The target is a clan AA aspartic protease.

Target sequence: MGYARVKGLIGRRKGEGEEVEFLVDTGAFYTIIPPTLAERLHVKAVEVTELTLADKRRVMAGVTVAYIKLLDREGDLPIAIMDSPEPLLGATTLEGLGLKVDPVTGKLEHSRPYGLATL

Starting nanobody, numbered sequentially along the chain: EVQLVESGGGLVQPGGSLRLSCAASGRSLLLFNTAWYRQAPGKGRELVAGINIVGRTEYADSVKGRFTISRDNAKNTLYLQMNSLRPEDTAVYYCAAELAKRPRLGVYEESDYDYWGQGTLVTVSS

Computed backbone of the complex, before any changes:
Amino acid sequence: MGYARVKGLIGRRKGEGEEVEFLVDTGAFYTIIPPTLAERLHVKAVEVTELTLADKRRVMAGVTVAYIKLLDREGDLPIAIMDSPEPLLGATTLEGLGLKVDPVTGKLEHSRPYGLATL
Amino acid sequence: EVQLVESGGGLVQPGGSLRLSCAASGRSLLLFNTAWYRQAPGKGRELVAGINIVGRTEYADSVKGRFTISRDNAKNTLYLQMNSLRPEDTAVYYCAAELAKRPRLGVYEESDYDYWGQGTLVTVSS
């Protein structure tokens, strides 16, 4: 089973930021960026809170909102800032943008019409 | 612990508009699903509108097209813009919040919310 990686834009707001390759981790609730990337993007935590990781460990992490664009979908979405060897794409970003990852190809696809609930 | 304080209620004529605010303190609303509920005299509380941590919104059928829920995370404040008000909108309006444990897209039940404000009265009358 291979790991899916997807490219997207992330920044403080639309029109700012950089392209990032995310490791898709649908077991993660929040998208995670390391503190060094957050500093480079000028993205600052607004609160520190306890998060439960996919392996059920509890850690303290900074949380904030960041602009994210994946494919043709974009928005301001909650993210966590904490140590990670690479940026992780979490379930809330996928849900917020109405996207899913095809388990066979590893590519992003639409999971619903944009702006509508289909669940 | 989060504390919620509503404001912006008052007396307004039918067809008028009001904007309610819910200021949160103690914790950021960033991690919370939030909603407005209302309670008319002699009735139970009912959902008016909800907005989850990813910005997805839901509205009661009775307010669709007239009310807009929104959130300003920088100000830690939840809003309800109420347009085209009717006498049946008269109620105490409550702000509610629950810590999000996963993204949710449906209508939340009243019992899911752990934190509530004290309410702000909206009266729509000639």

Every structure and outcome here is a computed prediction rather than a laboratory measurement.

## Step 1: CDR2

The binder receives I53->W and V54->N. Its I53 rests against target F29 and Y30, and its V54 against target L77, T92 and G96. When binding is modelled for this variant, the result is a loss relative to the reference, the best design so far.

No reliable pose emerges. Tryptophan may be too bulky, or asparagine too polar for a largely nonpolar patch, but the two effects cannot be separated.

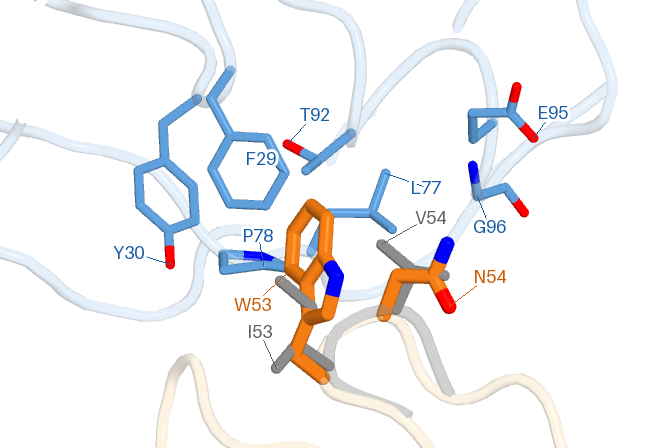
I53->W and V54->N are overlaid on the reference pose, with old side chains gray, new ones orange and target residues, including F29, Y30, L77 and T92, blue. Each close-up shows one of several predicted models, with close polar atoms joined by dashes; the text goes by what most predictions agree on, which may be fewer bonds.

## Step 2: CDR1 and CDR3

The swaps are L30->P, P103->Y and L105->K. Binder L30 lies against target T64 and V65, P103 meets target F29, and L105 grazes target E95. In the computation, the trio is predicted to leave binding about unchanged, so the reference stays.

P30 only brushes target V65, and K105 has no lasting contact. Y103 keeps target F29 and adds packing and a hydrogen bond with target E95, while binder R27 settles against target E47. Gains and losses may cancel.

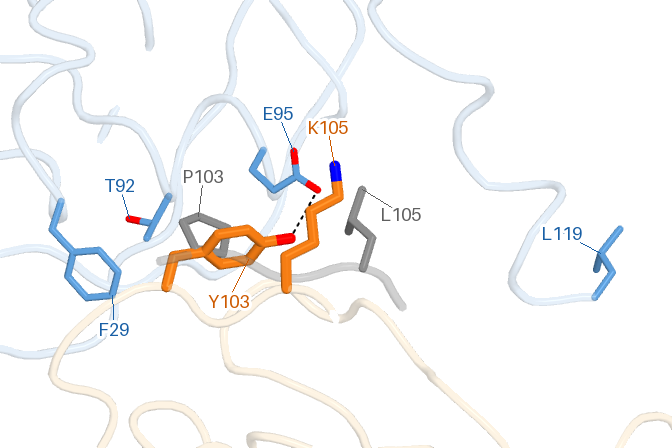
P103->Y and L105->K appear with target F29, T92 and E95.

## Step 3: CDR1 and CDR3

Next come L31->N and R102->Y. Binder L31 sits against target Y30 and V63, while R102 skims target F29. For predicted binding, the pair is harmful.

The variant cannot be placed with confidence. A polar amide is plausibly a poor substitute for leucine beside aromatic and aliphatic side chains, although the tyrosine may also contribute.

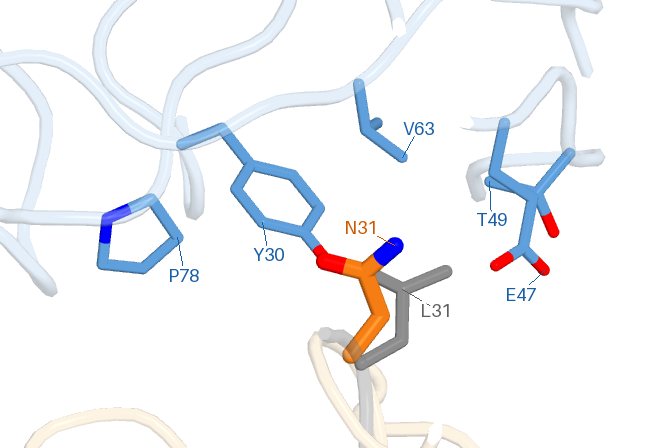
L31->N is shown among target Y30, T49 and V63.

## Step 4: CDR1 and CDR2

L30->R and I53->T alter the binder's contacts with target T64 and V65 and with target F29 and Y30, respectively. Under these swaps, modelled binding is worse.

The pose is uncertain. Both swaps put polar groups where hydrocarbon meets the target, and burying either could cost favorable interactions with water.

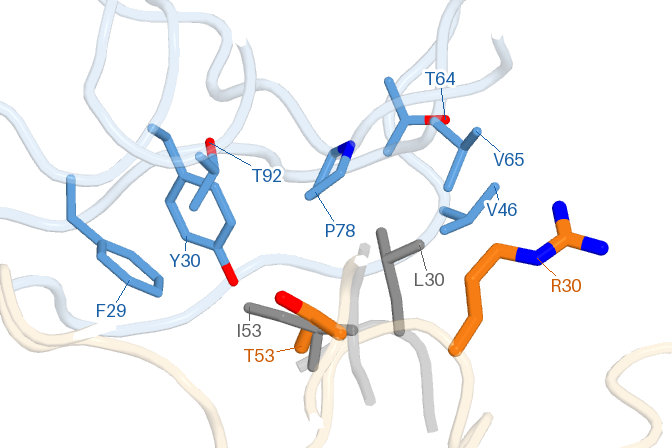
L30->R and I53->T appear with target F29, Y30, T64 and V65.

## Step 5: CDR1 and CDR2

This step combines R27->Y, S28->L and R56->E. Binder R27 forms a salt bridge with target E47, which S28 touches lightly, and R56 just reaches target E95. When introduced into this binder, the swaps impair predicted binding.

Without a dependable pose, charge offers only a tentative explanation: tyrosine cannot keep the salt bridge, and the new glutamate may repel target E95.

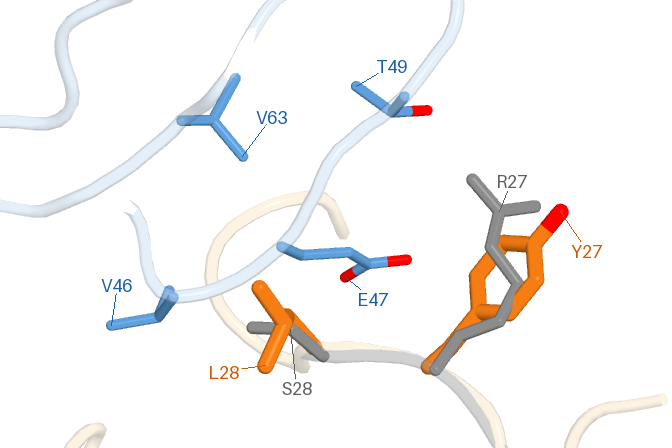
R27->Y and S28->L are overlaid on the reference pose near target E47 and T49.

## Step 6: CDR1 and CDR2

L30->H replaces the leucine lying on target T64 and V65, and R56->F replaces the arginine grazing target E95. The variant is expected to bind less strongly.

Its placement is unresolved. Histidine's polar ring may fit the leucine's site poorly, but the phenylalanine could share responsibility.

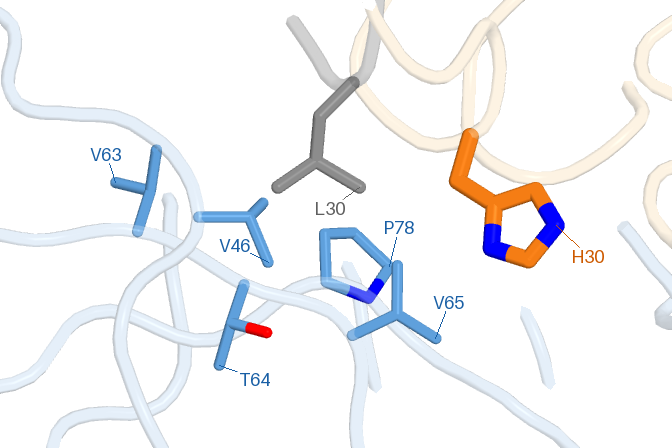
L30->H is drawn with target V46, V63, T64 and V65.

## Step 7: CDR1 and CDR2

R27->K changes the salt bridge partner of target E47, and I53->L changes the side chain against target F29 and Y30. When binding is modelled, the result is rough parity with the reference, which remains the starting design.

K27 keeps the bridge and also packs against target E47. L53 retains both aromatic neighbors and adds target P78. Preserving charge at one site and nonpolar bulk at the other probably explains the tolerance.

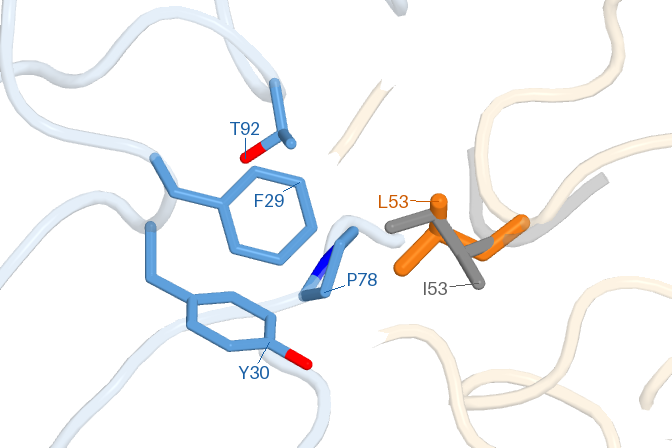
I53->L appears beside target F29, Y30 and P78.

## Step 8: CDR1 and CDR3

The swaps are L30->I, K101->R and R102->G. Binder L30 contacts target T64 and V65, K101 has no stable partner, and R102 brushes target F29. In the computation, this set is predicted to strengthen binding greatly, and all three swaps enter the new reference.

I30 adds target V46 and V63 to the leucine's contacts, whereas R101 and G102 only skim target F29. Isoleucine branches nearer the backbone and may fit this valine cluster better, though this step alone cannot assign credit.

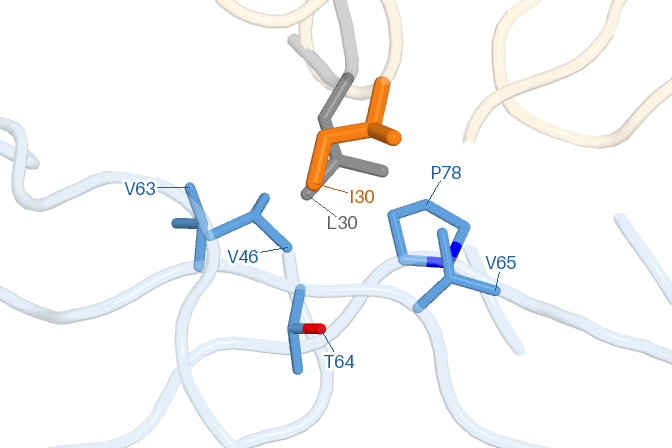
L30->I is shown with target V46, V63, T64 and V65.

## Step 9: CDR1 and CDR2

R27->F is paired with T57->G. In the new reference, binder R27 bridges to target E47 and hydrogen bonds to target T49, while T57 lightly touches target A117 and T118. For predicted binding, the pair is very harmful.

No trustworthy pose results. Phenylalanine can make neither of arginine's polar interactions, a likely cost, and glycine may also loosen CDR2.

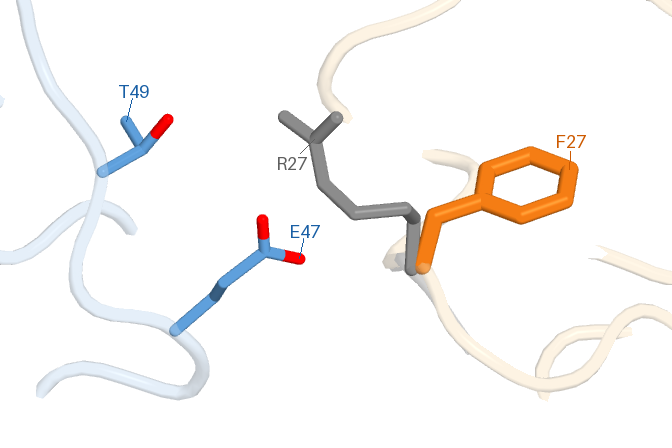
R27->F is overlaid on the reference pose beside target E47 and T49.

## Step 10: All three loops

The binder takes S28->P, I53->P and L105->P. S28 has a backbone hydrogen bond to target E47, I53 rests on target F29 and P78, and L105 grazes target F29, T92 and E95. Under these swaps, computed binding is far worse.

The binder shifts. P28 meets target V65, P53 scarcely reaches target P78, and P105 holds no contact. Binder L31 gains target T64, V65 and P78, but I30 loses target V46 and V63, and R27 loses its bond to target T49. Proline restricts the backbone and lacks an amide hydrogen, so the loops may be distorted.

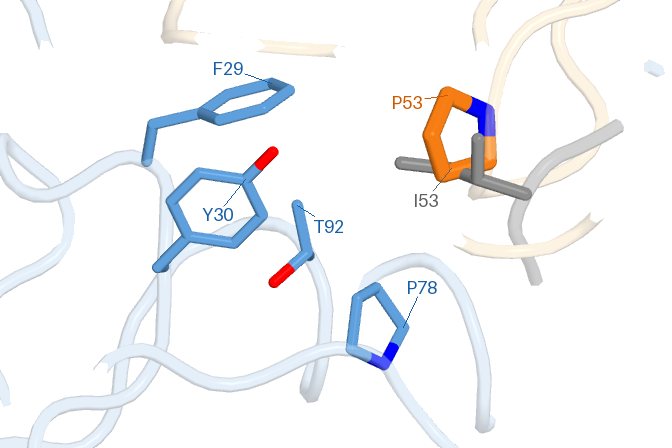
I53->P appears with target F29, Y30 and P78.

## Step 11: CDR2

The swaps are R56->Q, T57->M and E58->F. Binder R56 now forms a salt bridge with target E95 while lying against the like-charged target R112. T57 skims target A117 and T118, and E58 has no steady partner. Introduced together, the swaps have little effect on predicted binding and are not kept.

Q56 and M57 make only glancing contacts and F58 none that persist, while binder L31 gains target E47 and T49. Relief of charge repulsion may offset the lost bridge.

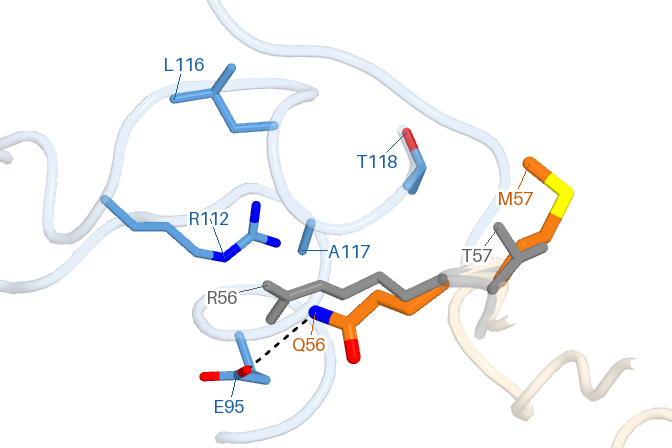
R56->Q and T57->M are drawn with target E95, R112 and T118.

## Step 12: CDR1 and CDR3

I30->L comes with A100->L and V107->G. Binder I30 contacts target V46, V63, T64 and V65, A100 meets target F29, and V107 makes no lasting contact. The variant is expected to bind less strongly.

L30 loses target V46, L100 still meets target F29, and binder R56 gains packing against target E95. Poorer coverage of the valine cluster is a plausible cause, though the CDR3 swaps may matter too.

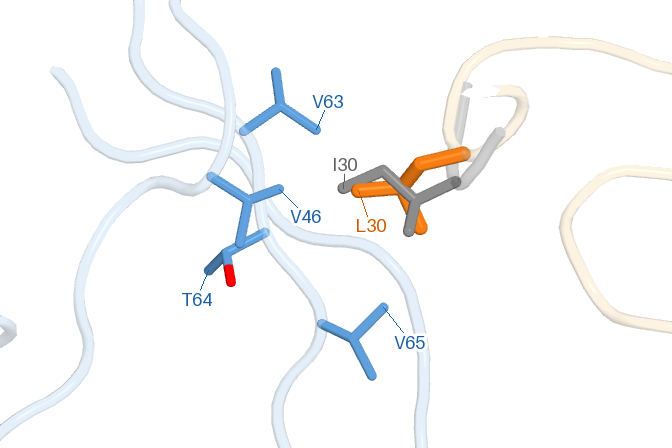
I30->L is shown against target V46, V63, T64 and V65.

## Step 13: CDR1 and CDR3

Here I30->L accompanies G106->N. Binder I30 occupies the target's valine cluster, while G106 has no regular partner. When binding is modelled, the result is a loss relative to the reference.

The pose moves, L30 retains only target V65, and N106 finds no stable contact. Two losses sharing I30->L suggest that shape matters here, since leucine and isoleucine are the same size.

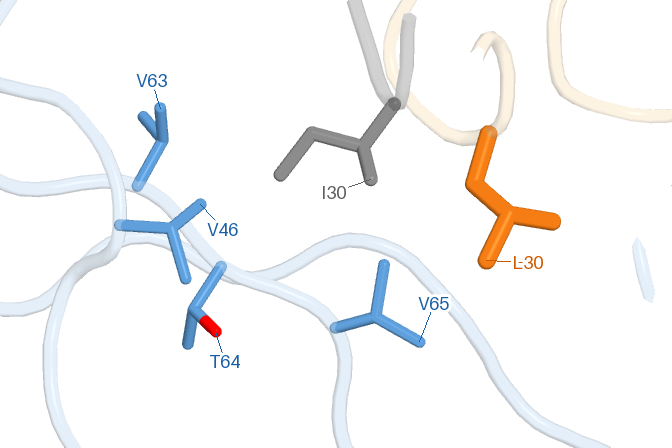
I30->L appears with target V46, V63, T64 and V65.

## Step 14: CDR1 and CDR3

I30->T and G106->T alter the same binder positions, one on the target's valines and one without steady contact. In the computation, the pair is predicted to weaken binding sharply.

No convincing pose is found. Threonine branches like isoleucine but is smaller and carries a hydroxyl, so branching alone seems insufficient. Losing glycine's flexibility could also contribute, here and in the previous step.

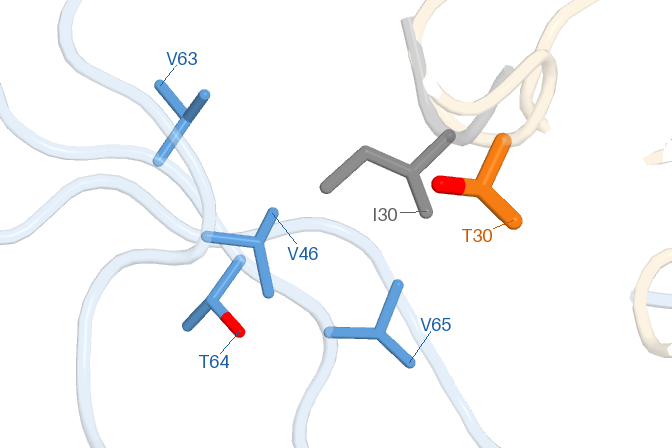
I30->T is drawn beside target V46, V63, T64 and V65.

## Step 15: CDR3

The swaps are L105->F and D112->E. Binder L105 only brushes target F29, T92 and E95, and binder D112 has no persistent contact. For predicted binding, the pair is beneficial, and both swaps join the reference.

F105 packs against target F29, A91, T92 and E95, and binder L31 gains target T49. Binder E112 still lacks a partner, so the likelier cause is the broad ring spanning the target's loop and helix, although neither swap is tested alone.

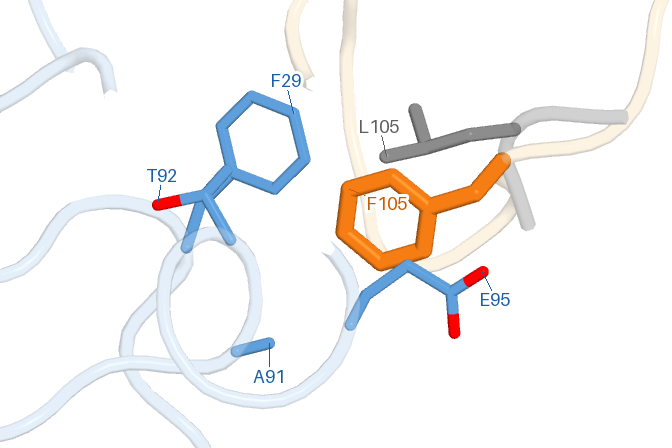
L105->F is shown with target F29, A91, T92 and E95.

## What the predictions favor

The best design carries L30->I, K101->R, R102->G, L105->F and D112->E. Its predicted binding is far better than the starting design's, with moderate confidence in the modelled interface.

Final sequence: EVQLVESGGGLVQPGGSLRLSCAASGRSLILFNTAWYRQAPGKGRELVAGINIVGRTEYADSVKGRFTISRDNAKNTLYLQMNSLRPEDTAVYYCAAELARGPRFGVYEESEYDYWGQGTLVTVSS

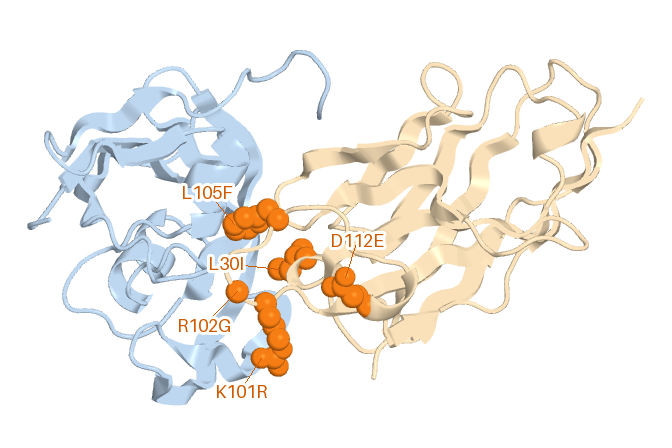
The final complex shows the target in pale blue and the binder in pale orange, with side chains changed from the start as orange spheres.

The predictions favor covering two largely nonpolar target surfaces. The patch of target V46, V63, T64 and V65 appears best served by isoleucine at binder position 30, with L31 alongside. Around target F29 and the neighboring helix, the favored binder has isoleucine or leucine at 53 and phenylalanine at 105, and retains V54 and A100.

Among polar contacts, the predictions favor a positive side chain at binder position 27 facing target E47, supported by the backbone hydrogen bond of binder S28. The bridge from binder R56 to target E95 appears dispensable.

They disfavor aromatic rings at binder position 27, polar replacements at 30, 31, 53 or 54, tryptophan at 53, and several loop prolines at once. Because every step combines swaps, each of these preferences remains an inference.